# A Helical Minibinder Against an ECF Sigma Factor

The target is an RNA polymerase sigma-24 subunit (ECF subfamily) from Odoribacteraceae, or possibly one domain of it: MDLIAAVNKKDYKLFGAFFRENFPFLVMFADKYVNDMDMAADIAQEAFIQLWRFEGEFVSPEKVKGFLYTTARNLALNHIKHNQIVDEHLRLQEKDSVLFFRNQIIEEETYQLVHKAVEQLPKQSCKIIQLSLQGYSNQEIADQLNISINSVRTLKQSAYKKLRGILKEHFYLLPLMLKMNFF

The starting binder has 70 residues: MTLIEKVQKKFNKIVDKVLDVVDEVLDEADEDEKEDVKAQAGIILIYAGNKEALLEIVEAVKNGDESVLD

Predicted complex (target, then binder):
Amino acid sequence: MDLIAAVNKKDYKLFGAFFRENFPFLVMFADKYVNDMDMAADIAQEAFIQLWRFEGEFVSPEKVKGFLYTTARNLALNHIKHNQIVDEHLRLQEKDSVLFFRNQIIEEETYQLVHKAVEQLPKQSCKIIQLSLQGYSNQEIADQLNISINSVRTLKQSAYKKLRGILKEHFYLLPLMLKMNFF
Amino acid sequence: MTLIEKVQKKFNKIVDKVLDVVDEVLDEADEDEKEDVKAQAGIILIYAGNKEALLEIVEAVKNGDESVLD
């Protein structure tokens, strides 16, 4: 049920738990094929992306893991085939896992829209939002900026109100600010 | 605490940060925006840590305890 809920109902918290537990093993599985840990990590990430985007319904947890590992194996075999047939300029596609994320989900223009909206905030509110969207707690932000935790709460609430006005229907894009920690 | 446990704790911390940010944006989102935030959450989770941190976690698991593959 929990794994089925994670993938069939797109429950991101259950999916996060499944990802956390299984990602290292999928990387090691893919590495057995490609003997390149960096590429194996890219393959594992893409396999999890295909699992998250899968539009059908899985009937059992075994089918979910079956899909994940089959996808990773196929991606790994395709990588091996490309290396045997095609020379250096196609090998540069391995570096594109981050660009793949940008091109498939988050375009650079979309990222700039969110970034510019946050920069319209007053200087201290901007910094509070940037830190909050990087996963810092209110206490950590208060300590880092040398202000009270109540000031952090107040400025954050005001900043989100302004961001709703600026971003409107694009407000859901705010988690893209986490992207800066991925690079 | 074993090496594997330390590495998983670091990885869990990264995932927890992503979940906290998604929850915060959901709390601040209008009702019609919540589905879109949820739709992006899985993708953001998969790219949550930097590649070096994820590879460090994998290397420690690989070298520390092959039985975790069960």
């Amino acid at each position: 049920m929990d794994l089925i809920a994670a993938v069939n109902k797109k429950d991101y918290k259950l999916f996060g738990a499944f990802f956390r537990e299984n990602f290292p093993f999928l990387v090691m599985f893919a590495d057995k094929y490609v003997n390149d840990m960096d590429m194996a990590a890219d393959i594992a990430q893409e396999a999890f992306i295909q699992l998250w985007r899968f539009e059908g319904e899985f009937v059992s947890p075994e089918k979910v893991k079956g899909f994940l590992y089959t996808t990773a194996r196929n991606l790994a075999l395709n990588h091996i085939k490309h290396n045997q047939i095609v020379d250096e300029h196609l090998r540069l596609q391995e570096k594109d896992s981050v660009l793949f994320f940008r091109n498939q989900i988050i375009e650079e223009e979309t990222y700039q829209l969110v970034h510019k909206a946050v920069e319209q905030l007053p200087k201290q509110s901007c910094k509070i939002i940037q830190l909050s969207l990087q996963g810092y707690s209110n206490q950590e932000i208060a300590d880092q900026l040398n202000i009270s935790i109540n000031s952090v709460r107040t400025l954050k609430q005001s900043a989100y109100k302004k961001l709703r006005g600026i971003l409107k229907e694009h407000f859901y894009l705010l988690p893209l600010m986490l992207k800066m920690n991925f690079f | 605490m074993t090496l594997i446990e330390k590495v998983q704790k670091k990885f869990n911390k990264i995932v927890d940060k992503v979940l906290d940010v998604v929850d915060e944006v959901l709390d601040e989102a209008d009702e019609d925006e919540k589905e879109d935030v949820k739709a992006q959450a899985g993708i953001i989770l998969i790219y949550a840590g930097n590649k070096e941190a994820l590879l460090e976690i994998v290397e420690a698991v690989k070298n520390g305890d092959e039985s975790v593959l069960d």

The binder's two helices lie against a mostly helical site. One part presents the target's aromatic Y12, F15, F19, F23 and W52, and another its Y160, F171, Y172 and P175. Charged target residues, including R20, D38 and K156, offer salt bridges.

Every structure and outcome here is a computed view of the interface, with no laboratory measurement behind it. Each round mutates the incumbent, the best binder so far, and is compared with it.

## Round 1: E28K/A41L/V68P

Binder E28 touches target Y160, F171 and R164, A41 rests against target Y12, and V68 has no steady partner. The combination is predicted to be severely damaging. No reliable pose emerges, so charge reversal near R164 and crowding at Y12 are only candidate explanations.

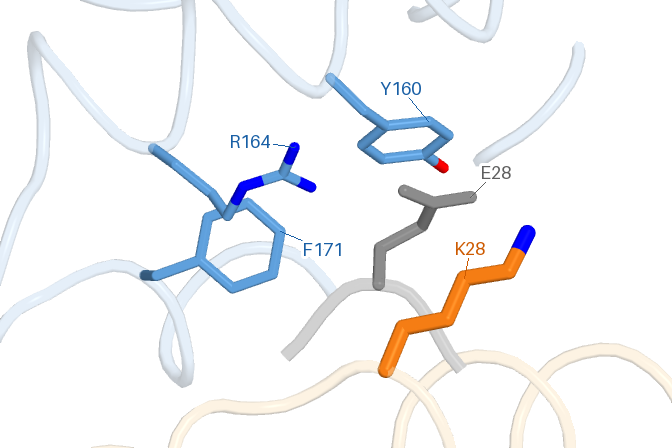
E28K overlaid on the earlier pose near target Y160, R164 and F171, with the old side chain gray, the new orange and target residues blue. Dashes in these pictures mark polar contacts in a single prediction; the description keeps to bonds found in a majority of the models.

## Round 2: F11M/A39E/N50G

Binder F11 lies against target F19, R20 and F23, A39 makes a backbone hydrogen bond with target W52, and N50 touches target F182. These mutations are computed to be highly favorable, and the variant becomes the incumbent.

The pose shifts. M11 adds target P24, E39 keeps the backbone bond, and G50 just grazes target F19 and F23. Binder L54 now reaches target V27 and M37. Flexible methionine and tiny glycine may allow closer seating, though neither is tested alone.

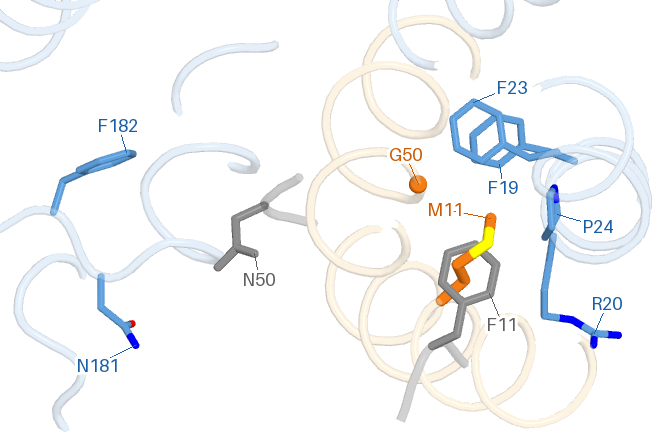
F11M and N50G with target F19, R20, F23, P24, N181 and F182.

## Round 3: L45Y

Binder L45 leans on target Y12. Tyrosine here is expected to reduce affinity sharply. The complex has no dependable pose, suggesting that the space beside Y12 cannot take a rigid ring with a polar tip.

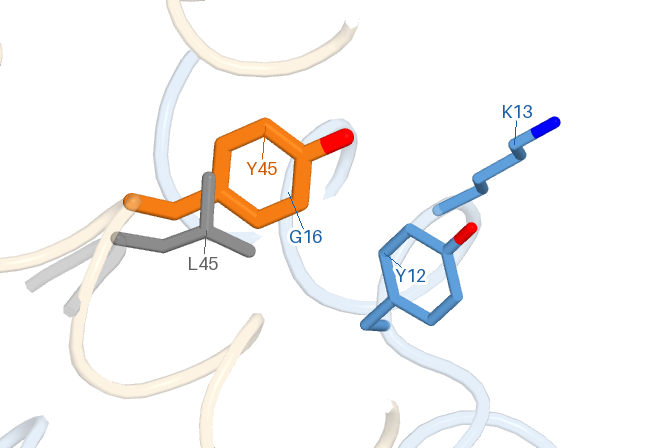
L45Y beside target Y12, K13 and G16.

## Round 4: E33W/E39T/L54A

Binder E33 has no regular contact, E39 bonds to target W52 through the backbone, and L54 covers target F23, P24, V27 and M37. Together the mutations are expected to hurt.

In a shifted pose, W33 reaches target Y160, F171, L174 and P175, and T39 keeps the backbone bond. A54 retains only F23, and binder K38 and L45 leave target Y12. The new aromatic packing apparently cannot repay these losses.

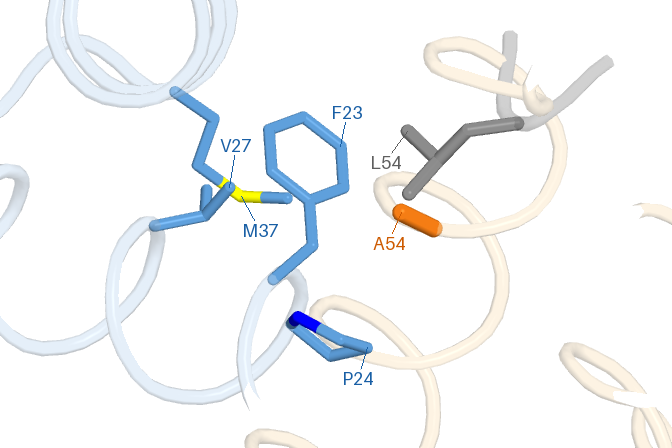
L54A with target F23, P24, V27 and M37.

## Round 5: Q8E/L19V

Binder Q8 hydrogen-bonds to the backbone of target E21, while L19 contacts target Y12 and K13. The pair is computed to be strongly unfavorable.

V19 keeps both partners, but E8 loses the bond and only brushes target R20. Glutamate lacks glutamine's hydrogen-bond donor, and valine suits helices less well than leucine, so either could contribute.

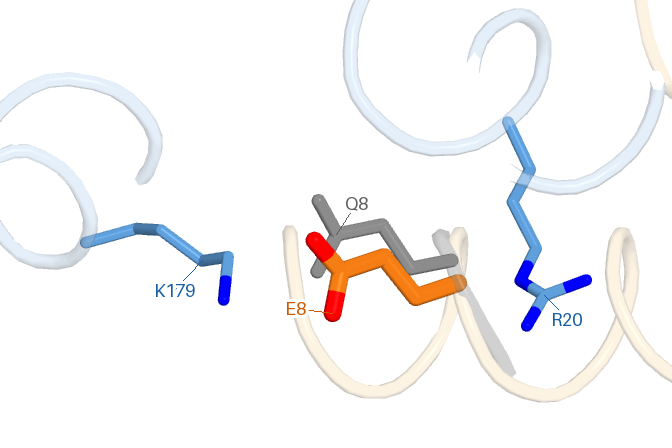
Q8E with target R20 and K179, the old binder overlaid on the new pose.

## Round 6: N12S

Binder N12 lies against target R20 and hydrogen-bonds to it. Serine is predicted to be advantageous and is carried forward. It keeps the bond with less packing, which does not by itself explain the gain.

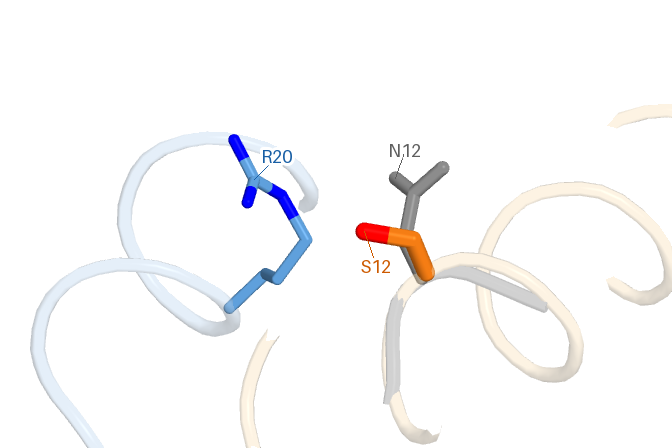
N12S beside target R20.

## Round 7: S12P/I46L/L54V

Binder S12 bonds to target R20, I46 nestles among target F15, F19, Q45, F48 and I49, and L54 meets target P24, V27 and M37. This set is expected to hurt badly.

No convincing pose remains. Proline probably disrupts the first helix, although reshaping two well-packed side chains could also matter.

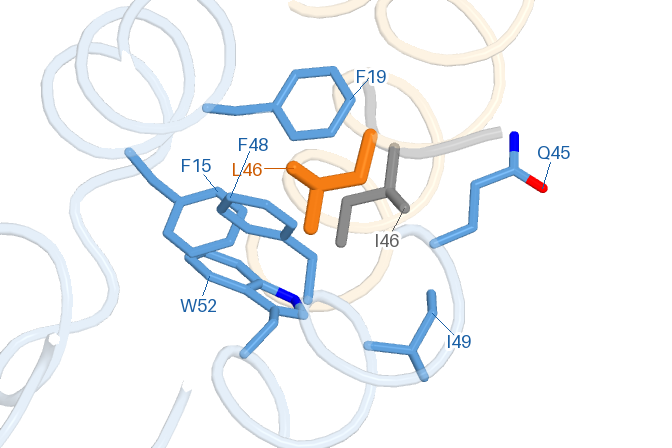
I46L overlaid on the earlier pose among target F15, F19, Q45, F48, I49 and W52.

## Round 8: I44A/I57V

Neither I44 nor I57 of the binder holds a steady target contact. Trimming both is expected to enhance affinity, giving a new incumbent.

A44 now fits against target Y172 and P175, while V57 still has no partner. Binder D16 and E24 gain salt bridges to target R20 and K156, though S12 loses its hydrogen bond. A smaller residue 44 may let the helix approach more closely, but its effect is not isolated.

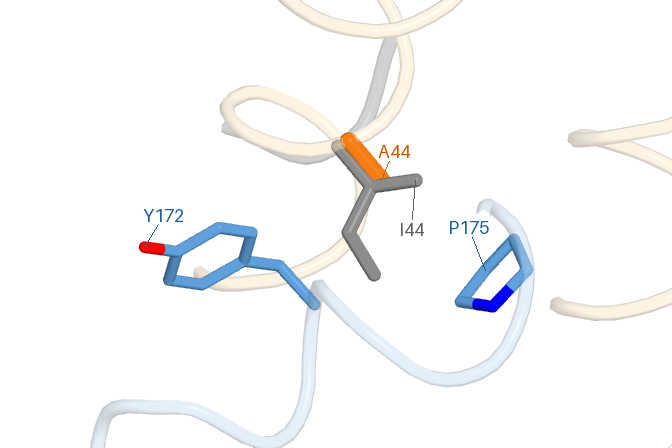
I44A with target Y172 and P175, the old binder overlaid on the new pose.

## Round 9: S12L/E39R/G42N

Binder S12 skims target R20, E39 pairs with target K10 and contacts W52, and G42 lightly touches target Y12, F15 and W52. The variant is predicted to be very damaging.

L12 packs against R20, R39 loses the K10 salt bridge, and N42 presses on all three rings. Binder D16 also parts from R20. A polar amide in a tight aromatic space is a plausible liability, as is the reversed charge.

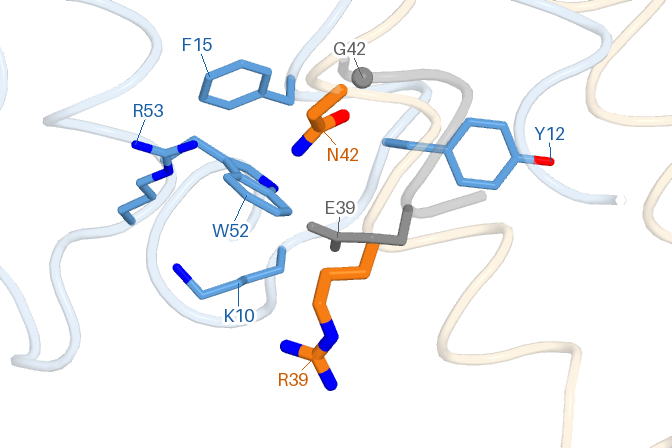
G42N and E39R with target K10, Y12, F15, W52 and R53.

## Round 10: Q8E/Q40I/A44D

Binder Q8 contacts target E21 and P24. Q40 lies along target E169, F171 and Y172, bonding to the last one's backbone, and A44 meets Y172 and P175. The result is computed to be highly unfavorable.

The pose moves, I40 and D44 lose steady contact, and E8 sits near the like-charged E21. Repulsion, a lost hydrogen bond and a carboxylate facing nonpolar rings may all contribute.

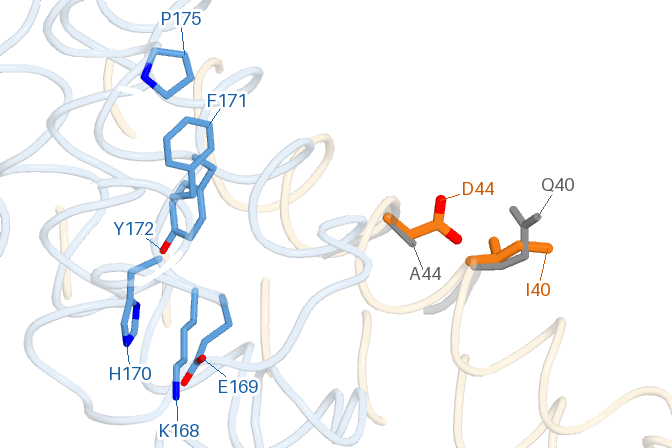
Q40I and A44D with target K168, E169, H170, F171, Y172 and P175.

## Round 11: E39Q

Binder E39 forms a salt bridge with target K10 and contacts W52. Glutamine is predicted to be tolerated, with no clear change, so the incumbent stays. Q39 still touches K10 and keeps the backbone bond to W52, suggesting that the negative charge is dispensable.

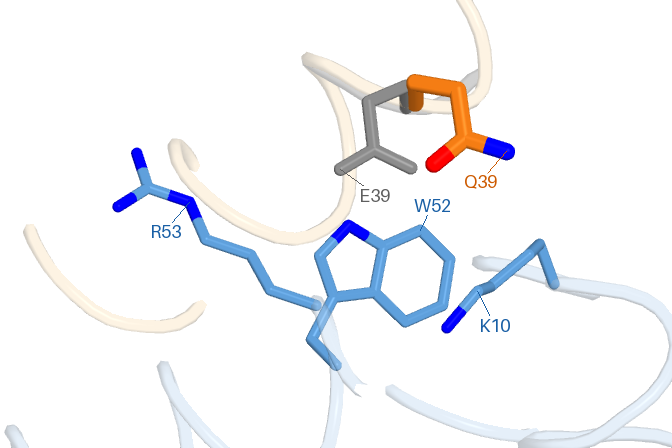
E39Q with target K10, W52 and R53.

## Round 12: V22I/L45K

Binder V22 and L45 both rest on target Y12. Changing them is expected to reduce affinity greatly, and no trustworthy pose results. Lysine may bury a charge near target K13, while isoleucine adds bulk. Together with L45Y, this hints that position 45 prefers a nonpolar, aliphatic side chain.

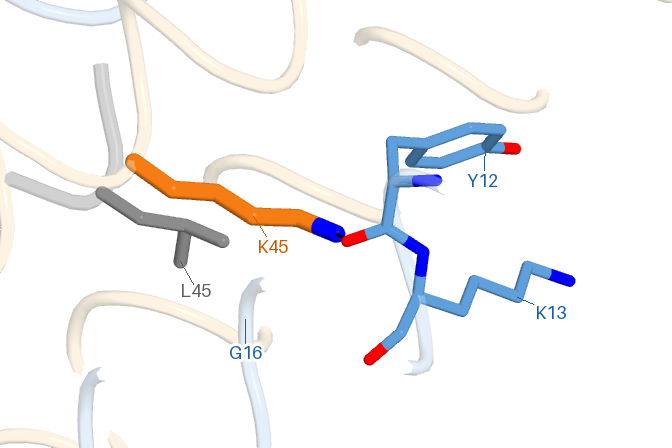
L45K beside target Y12, K13 and G16.

## Round 13: I4P/V15S/V21I

Binder I4 covers target P24, F25 and M28, V15 grazes target G16 and R20, and V21 contacts target P175 and L178. The trio is computed to be unfavorable.

P4 keeps only F25, S15 hydrogen-bonds to R20, and I21 retains both partners. Binder D16 loses its bridge to R20, and D23 its bond to target Y12. These losses and the thinner packing at position 4 probably outweigh the new contacts.

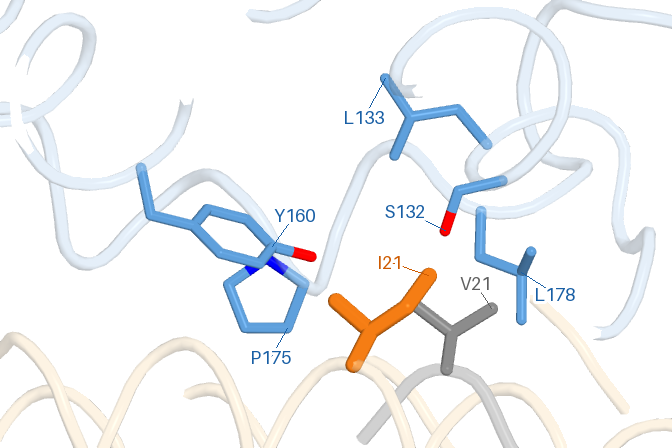
V21I with target S132, L133, Y160, P175 and L178.

## Round 14: E24A

Binder E24 lies against target Y160 and forms a salt bridge with K156. Alanine is predicted to be tolerated, about level with the incumbent, which is retained. A24 has no steady contact, and binder D30 and E39 also lose salt bridges. Such pairs may contribute little because water competes for the charges.

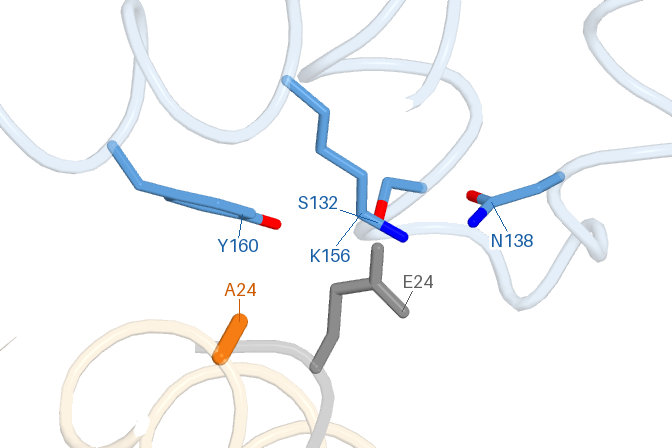
E24A with target S132, N138, K156 and Y160.

## Round 15: V7N/I43L/L54W

Binder V7 touches target P24, I43 contacts target I49, W52, R53 and Y172, and L54 spans target F23, P24, V27 and M37. The combination is predicted to be damaging.

N7 stays on P24, L43 loses I49, and W54 adds target M28. Tryptophan's wider reach may come with crowding, but the other two mutations could equally be responsible.

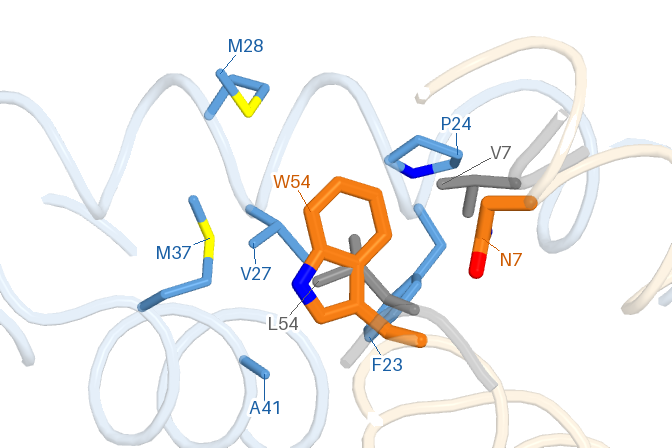
L54W and V7N with target F23, P24, V27, M28, M37 and A41.

## Round 16: G50W

Binder G50 makes only glancing contact with target F19, F23 and Q45. Tryptophan is expected to hurt considerably.

W50 packs against both phenylalanines, yet binder I43 leaves target W52, and the salt bridges from binder D16 and D30 disappear. The large ring probably props the helix away from its best seat.

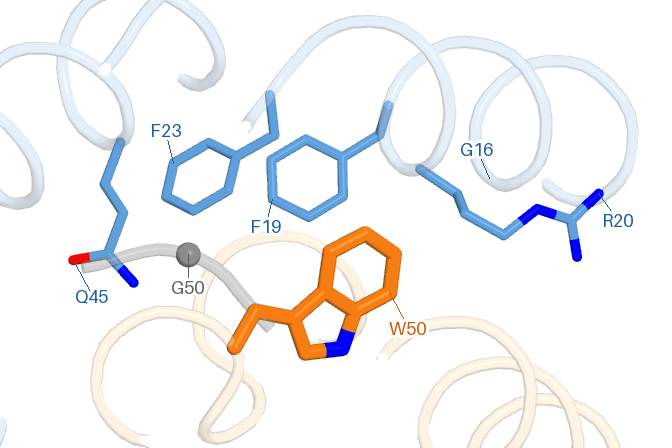
G50W with target G16, F19, R20, F23 and Q45.

## Round 17: I43L/L55E

Binder I43 meets target I49, W52, R53 and Y172, while L55 lies on target M37 and D38. The pair is computed to be unfavorable.

L43 again loses I49. E55 puts negative charge near D38, and binder K51 loses contacts with target D38 and Q45. Both repulsion and poorer shape matching are plausible causes.

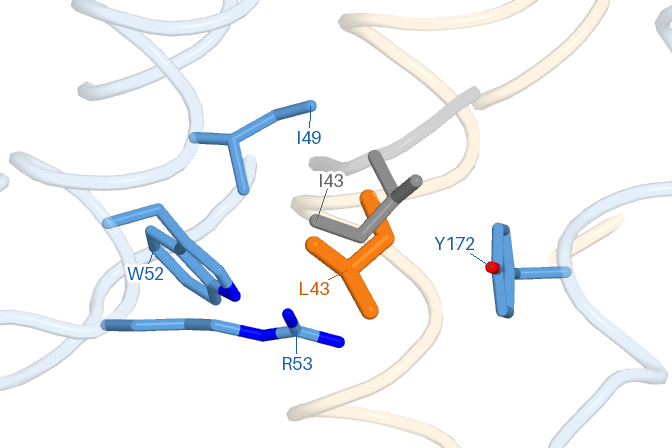
I43L with target I49, W52, R53 and Y172.

## The final design

The best design comes from round 8 and carries F11M/N12S/A39E/I44A/N50G/I57V. It has a confidently modeled interface and is predicted to be strongly advantageous relative to the start.

Its sequence is: MTLIEKVQKKMSKIVDKVLDVVDEVLDEADEDEKEDVKEQAGIALIYAGGKEALLEVVEAVKNGDESVLD

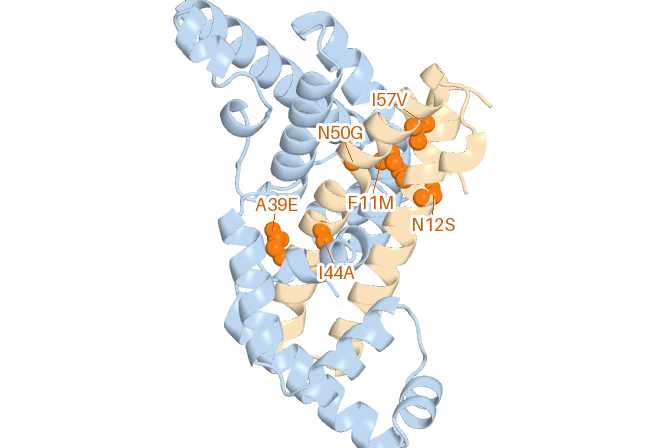
The final complex, with the target pale blue, the binder pale orange and side chains that differ from the start as orange spheres.

## What the target wants

The predictions favor well-fitted nonpolar side chains over added bulk. Binder I4, M11 and L54 cover the target surface around P24, while I43 and I46 engage the region of W52 and F19. Binder L19, V22, A41 and L45 gather around target Y12. They also favor small residues at binder positions 12, 42, 44 and 50, and glutamines at 8 and 40 that can bond to the target backbone. Much of this evidence comes from combined mutations. The single changes point most directly to serine at 12, leucine over tyrosine at 45, and glycine over tryptophan at 50.

The charges at binder positions 24 and 39 each appear optional. The models disfavor large rings at 45 and 50 and, less conclusively, prolines within the first helix, charges facing nonpolar patches, and acidic side chains near target E21 or D38.